# Fitting a minibinder to a strand edge of a streptococcal DUF5085 protein

An exposed β-strand offers backbone hydrogen bonds to almost any strand that lines up with it, so a selective partner must also suit the side chains around it. On this DUF5085 family protein from Streptococcus, those include acidic, basic and nonpolar groups at close quarters. The structures and binding effects described here are plausible, but they are computed rather than measured.

Target sequence: MILETQIQMTHLMMDQVQIRPDELLELFAHTELLPYTEGIYKDGPTIFEMIPTQFDEERQDVTVYIPVISETASTSQLTYLPSLSIDGISQRVLFAEGLDERLYEMKNYIREKGWELQDKLYLVLIPVYDDLFVDLIIPVEK

Starting binder: SSDKRLIISISAYPINEFDKFIKKLEEIVEEFKKENDYDGEADVILHPTLYPDRIAFWFIITLRQ

Predicted complex (target, then binder):
């Protein structure tokens, strides 16, 4: 079910990386270890920002956002970001089921509304037991 | 009309200040309802993360239309 969704996070650590498509879960697993390896205290889900026009490419740019409990000094690897605010539409999917069909539905929904489609996709990664749920968020300007 | 959703994080609280956390959550929910002229009950899903000396929370707040 497609929802009109807002993201409002304060205090995040950010990194920009380039990955292969099959490395997304490894990247997520790395962010889950940061409290133990880097002393970075997460207070929200890992968020990936991706560029849909790159999805056919072998290497893809991903911006990683890691919500944290308070203002934290930037390091050589992670940049402090005071806030992240996203207005868009969202749909929840299981990561294992793939994202393509849901993305197609969401893009059609935006076109039918007459809204401006941006070349950005956010993934909010929500582990629940052995499953990984993903809130797919496409930002829109109405 | 469609359902409205807010995904939000709040600063971590010491465990002995849980009442302040609840009050802050209630304020956020009411503000979101007011912004959307919503009279009903909001659905709130709470996601806690436990650290040795504190607890952090993030929320998914949904208004059904």

The first strand of the 65-residue binder pairs with target Glu4, Gln6 and Gln8, while its other strands reach the target loop from Tyr41 to Pro45. Each trial mutates the working design, the best binder so far, and only mutations that improve its rank are carried forward.

## Trial 1: Leu6Tyr and Arg54Pro

Leu6, on the first strand, lies against target Gln6 and Gln8. Arg54, on the third, grazes target Ile69. The pair is expected to reduce affinity sharply, and no reliable complex emerges. Proline may disrupt the strand, though neither mutation is tested alone.

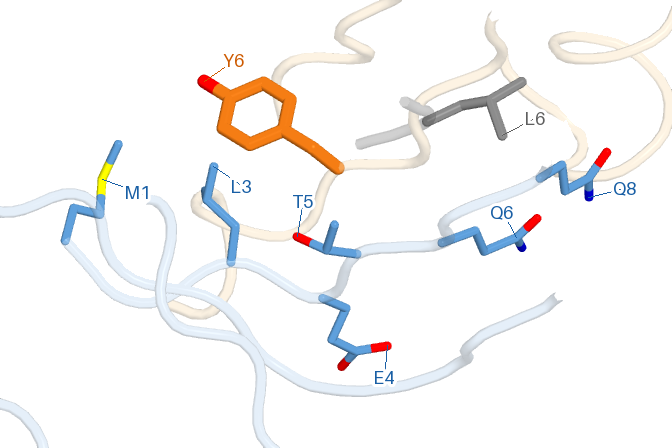
Leu6Tyr, overlaid on the earlier pose near target Gln6 and Gln8, with the old side chain gray, the new one orange and target residues blue. Dashes in these pictures mark polar contacts in a single prediction; the text goes by what most predictions agree on, which may be fewer bonds.

## Trial 2: Trp58Val

Trp58, on the third strand, covers target Asp43, Gly44, Pro45 and Ile126. The predicted loss is large, leaving the binder's placement uncertain. Valine suits a strand but is probably too small to span the surface under the indole ring.

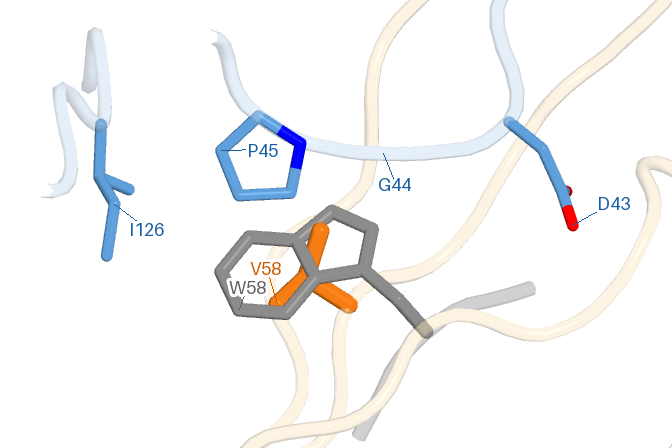
Trp58Val beside target Asp43, Gly44, Pro45 and Ile126.

## Trial 3: Arg5Gln and Trp58Thr

Arg5, on the first strand, touches target Leu3 and Thr5 near the target's positively charged Arg92. Trp58 covers the patch around target Pro45. The variant ranks far lower and has no dependable pose. Losing tryptophan could suffice to explain this, so glutamine's effect is unknown.

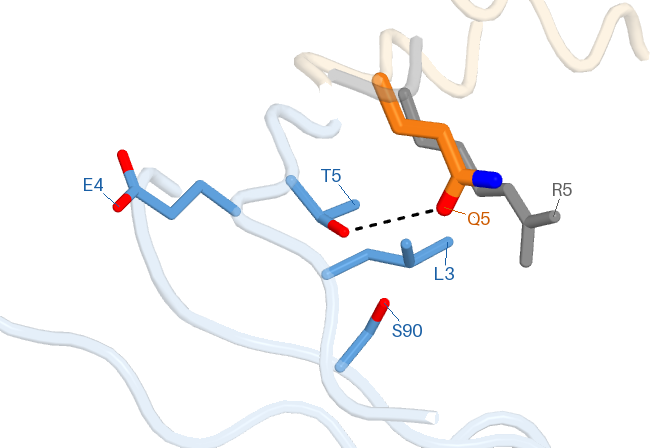
Arg5Gln near target Leu3, Glu4 and Thr5.

## Trial 4: Ser9Tyr and Tyr51Gln

Ser9, on the first strand, lightly contacts target Gln8, Met9, Thr10 and Asp43. Tyr51, on the second, meets target Tyr41 and hydrogen-bonds to the backbone of target Lys42. The predicted effect is strongly negative, with no convincing bound arrangement. Crowding at position 9 or loss of the ring at 51 could be responsible.

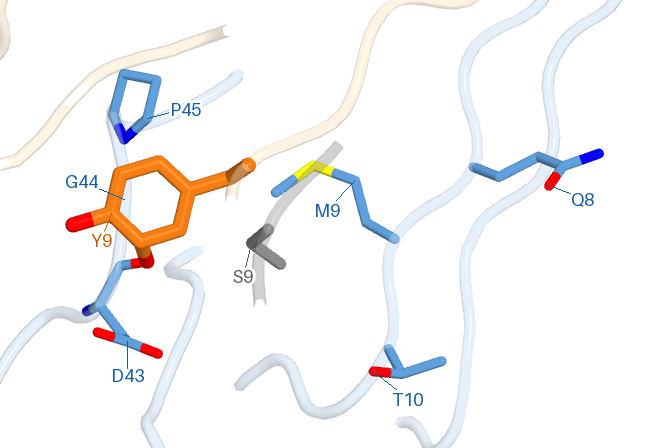
Ser9Tyr among target Met9, Thr10 and Asp43.

## Trial 5: Phe57Gly

Phe57, on the third strand, only brushes target Asp43. Its replacement is expected to enhance affinity greatly, and Gly57 enters the working design.

The Gly57 backbone hydrogen-bonds to target Asp43, which slips out of contact with binder Trp58. Binder Ser9 and Ala12 gain hydrogen bonds to the target backbone at Thr10 and Ile69, respectively, and binder Ala56 meets Ile69 too. Removing the bulky ring may let the sheet settle closer, outweighing glycine's usual cost in a strand.

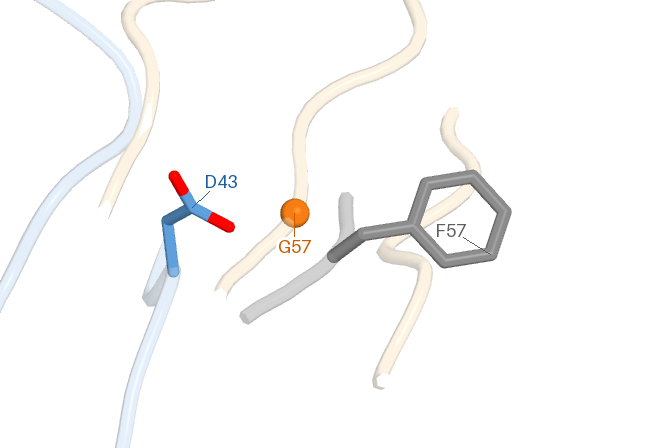
Phe57Gly next to target Asp43.

## Trial 6: Ser2Lys and Ser11Phe

These loop serines hydrogen-bond to target Glu4 and His11, respectively. Replacing both is predicted to destabilize the complex severely. Lys2 finds no lasting partner, Phe11 merely skims target Ile69, and Ile69 loses its backbone bond with binder Ala12 and its contact with binder Tyr51. The new ring may displace the loop, although lysine could contribute.

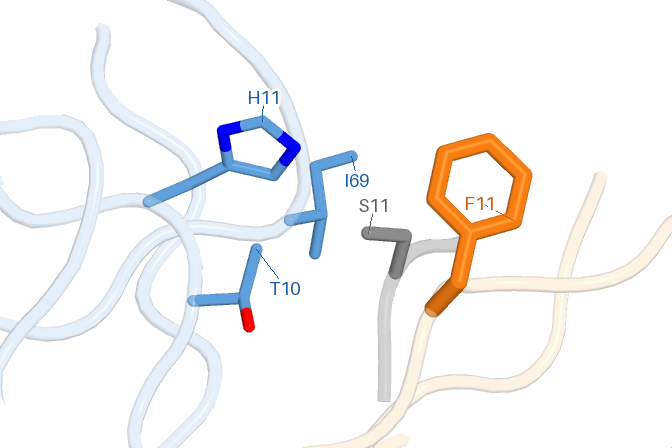
Ser11Phe near target Thr10, His11 and Ile69.

## Trial 7: Arg5Ser

Arg5 rests on target Leu3 and Thr5 while its backbone pairs with target Glu4 and Gln6. Predicted affinity is essentially unchanged, so arginine stays. Ser5 keeps the pairing and hydrogen-bonds to target Thr5, and binder Ser2 gains a bond to target Tyr109. These bonds and reduced repulsion from target Arg92 may offset the lost packing.

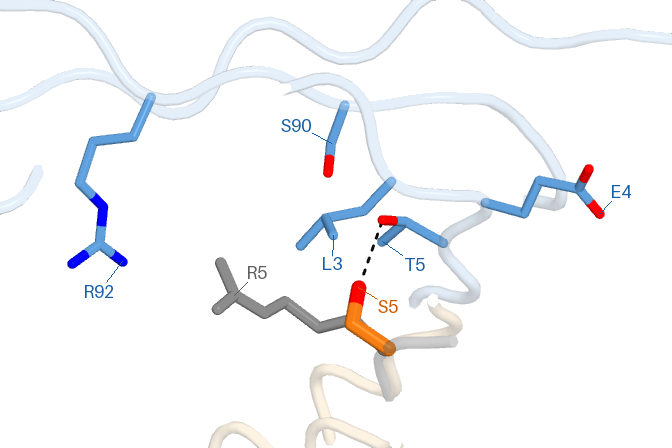
Ser5 replacing Arg5 near target Leu3, Thr5 and Arg92.

## Trial 8: Ser2Asn

Ser2 hydrogen-bonds to target Glu4. The variant ranks about level and is not retained. Asn2 has no persistent contact, and binder Asp3 loses its backbone bond to target Glu4, while binder Ser1 reaches target Met1. This end of the chain seems to tolerate some rearrangement.

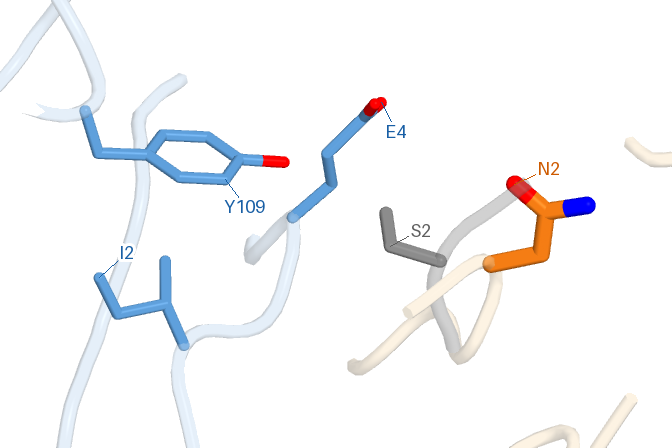
Ser2Asn near target Ile2, Glu4 and Tyr109.

## Trial 9: Arg54Ala and Ile60Arg

On the third strand, Arg54 now leans on target Ile69, and Ile60 just reaches target Arg92. A large predicted loss follows, without a trustworthy pose. Alanine probably gives up useful packing, and Arg60 may be repelled by target Arg92, but the effects cannot be separated.

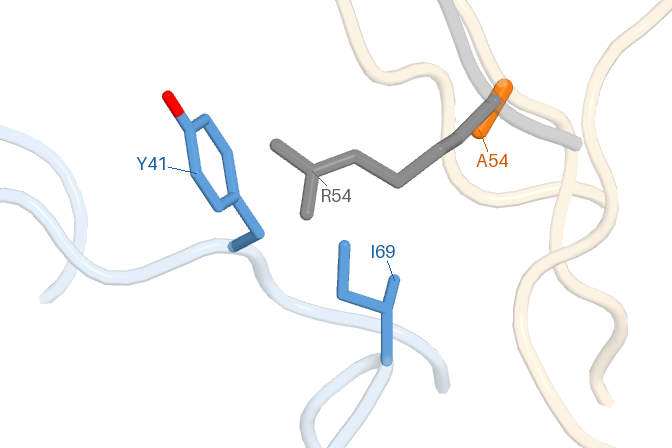
Arg54Ala, overlaid on the earlier pose near target Tyr41 and Ile69.

## Trial 10: Ser2Thr and Ser9Asn

Ser2 bonds to target Glu4. Ser9 touches target Met9 and bonds to the target backbone at Gln8 and Thr10. The predicted effect is positive, and both mutations are kept.

Thr2 nestles against target Leu3 and Glu4 and hydrogen-bonds to target Tyr109. Asn9 keeps the Met9 and Thr10 contacts, loses the Gln8 bond and bonds to target Asp43, which releases binder Gly57. Either slightly larger polar side chain could supply the benefit by reaching more of the target.

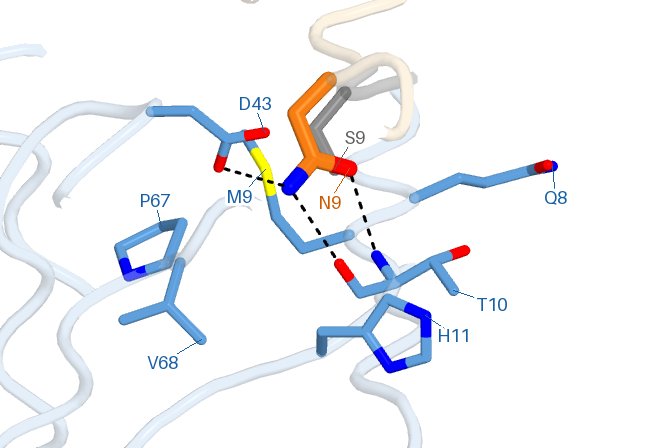
Ser9Asn among target Met9, Thr10 and Asp43.

## Trial 11: Lys4His and Leu6Tyr

Lys4, on the first strand, forms a salt bridge with target Glu4, and Leu6 lies across target Gln6 and Gln8. This variant ranks lower. The new residues touch the same partners, but the salt bridge disappears. Binder Ile7 also parts from target Thr5, and binder Trp58 from target Ile126. Histidine's mostly neutral state is a plausible cause, as is tyrosine's bulk.

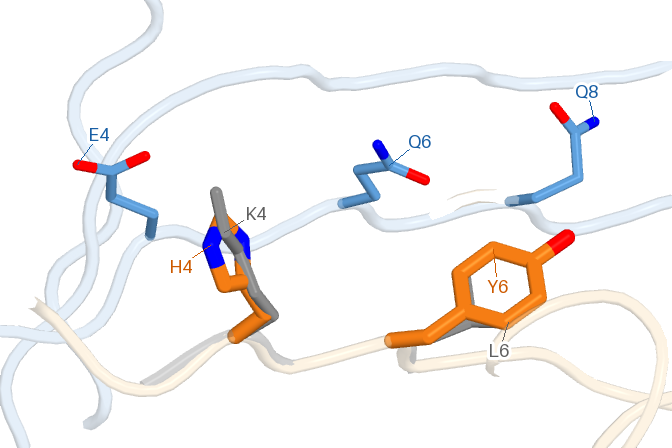
Lys4His and Leu6Tyr opposite target Glu4, Gln6 and Gln8.

## Trial 12: Arg5Leu and Trp58Ile

Arg5 contacts target Leu3 and Thr5, while Trp58 spans target Asp43 to Pro45 and Ile126. The mutations are expected to reduce affinity greatly. Leu5 preserves the packing, but Ile58 reaches only target Met9 and Pro45. As with valine, incomplete coverage of this patch is the likely problem.

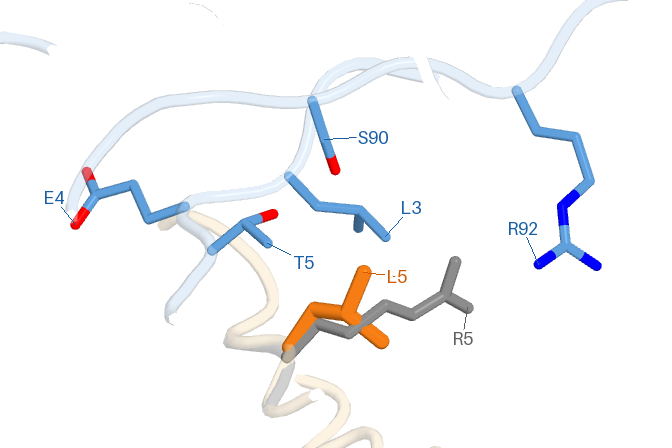
Arg5Leu near target Leu3, Thr5 and Arg92.

## Trial 13: Asp3Pro and Arg5Ser

Asp3, in the opening loop, touches target Leu3 and pairs with the backbone of target Glu4. Arg5 lies against target Leu3 and Thr5. The predicted effect is neutral, and neither mutation is kept. Both replacements maintain these contacts, suggesting that the original side chains are dispensable.

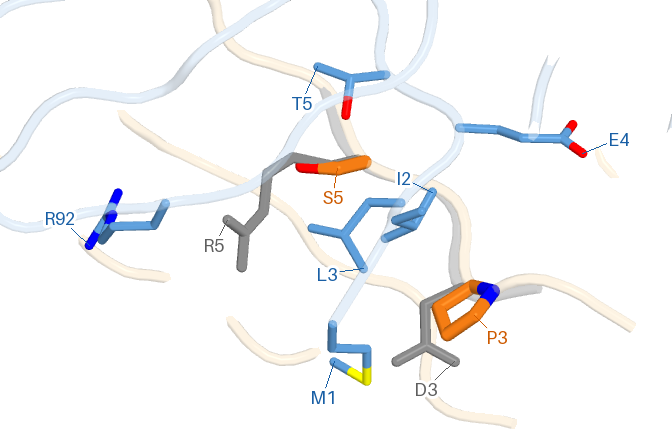
Asp3Pro and Arg5Ser along target Leu3, Glu4 and Thr5.

## Trial 14: Arg5Val and Ile8Gly

Arg5 sits on target Leu3 and Thr5 near Arg92, and Ile8, farther along the strand, touches target Gln8. Together the mutations are predicted to stabilize the complex, and both join the working design.

Val5 keeps the packing and pairing without the positive charge, while Gly8 makes little contact. Binder Ser11 bonds to target His11, binder Gly57 regains target Asp43, and binder Asn9 shifts its Asp43 bond to the backbone. Charge removal did not improve the rank with serine, so valine's strand-friendly shape or the space freed at position 8 may matter.

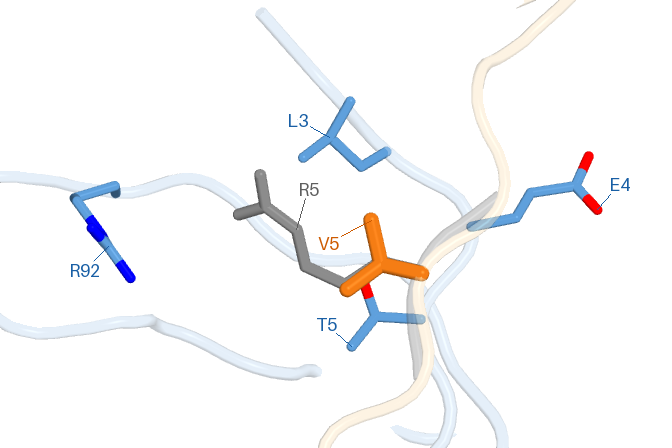
Arg5Val beside target Leu3, Thr5 and Arg92.

## Trial 15: Val5Arg and Asn9Glu

Val5 contacts target Leu3 and Thr5, and Asn9 bonds to the target backbone at Thr10 and Asp43. The result is a predicted loss. Glu9 bonds to target Thr10 but brings negative charge near target Asp43, which loses its bond to binder Gly57. Arg5 again approaches target Arg92. Either repulsion could explain the decline.

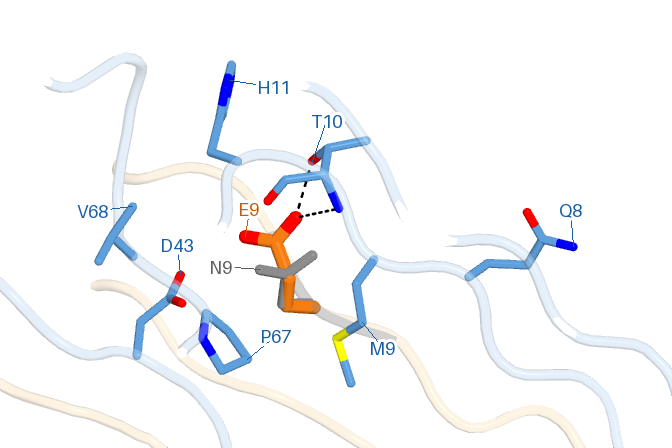
Asn9Glu among target Met9, Thr10 and Asp43.

## Trial 16: Ser11Ile

Ser11 hydrogen-bonds to target His11. Expected affinity hardly changes, so serine remains. Ile11 lies against target Thr10 and His11, perhaps trading the hydrogen bond for packing of similar value.

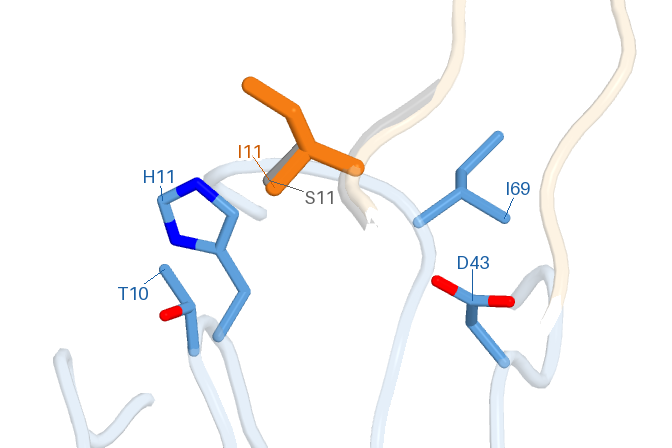
Ser11Ile beside target Thr10 and His11.

## What this target wants from a binder

The best design carries Ser2Thr, Arg5Val, Ile8Gly, Ser9Asn and Phe57Gly. It ranks far higher than the start, and its interface is predicted with confidence.

Final binder: STDKVLIGNISAYPINEFDKFIKKLEEIVEEFKKENDYDGEADVILHPTLYPDRIAGWFIITLRQ

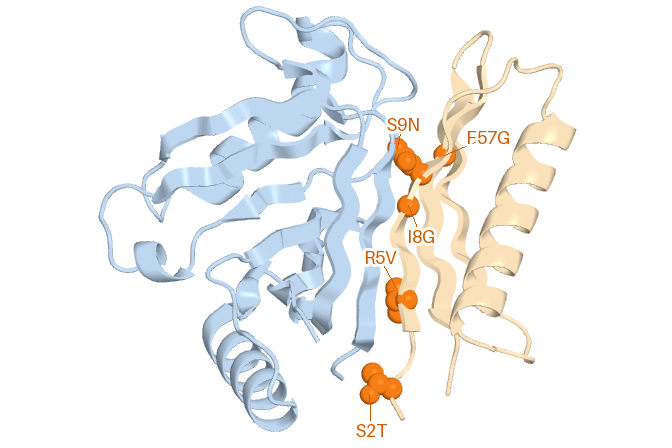
The final complex, with the target pale blue, the binder pale orange and side chains that differ from the start as orange spheres.

The predictions favor a binder strand paired with target Glu4, Gln6 and Gln8, supported by tryptophan at binder position 58 over target Pro45 and Ile126. Glycine at binder position 57 gives the only predicted gain traceable to a single mutation.

Evidence from paired mutations favors, on the binder, threonine at 2, valine at 5 together with glycine at 8, and neutral, polar asparagine at 9. It also supports keeping Lys4 for its salt bridge and Leu6, Tyr51 and Arg54 for packing. Position 11 accepts serine or isoleucine.

The predictions disfavor smaller side chains at binder position 58. More tentatively, they argue against aromatic rings at 6, 9 and 11, proline in the third strand, and like charges near target Asp43 or Arg92.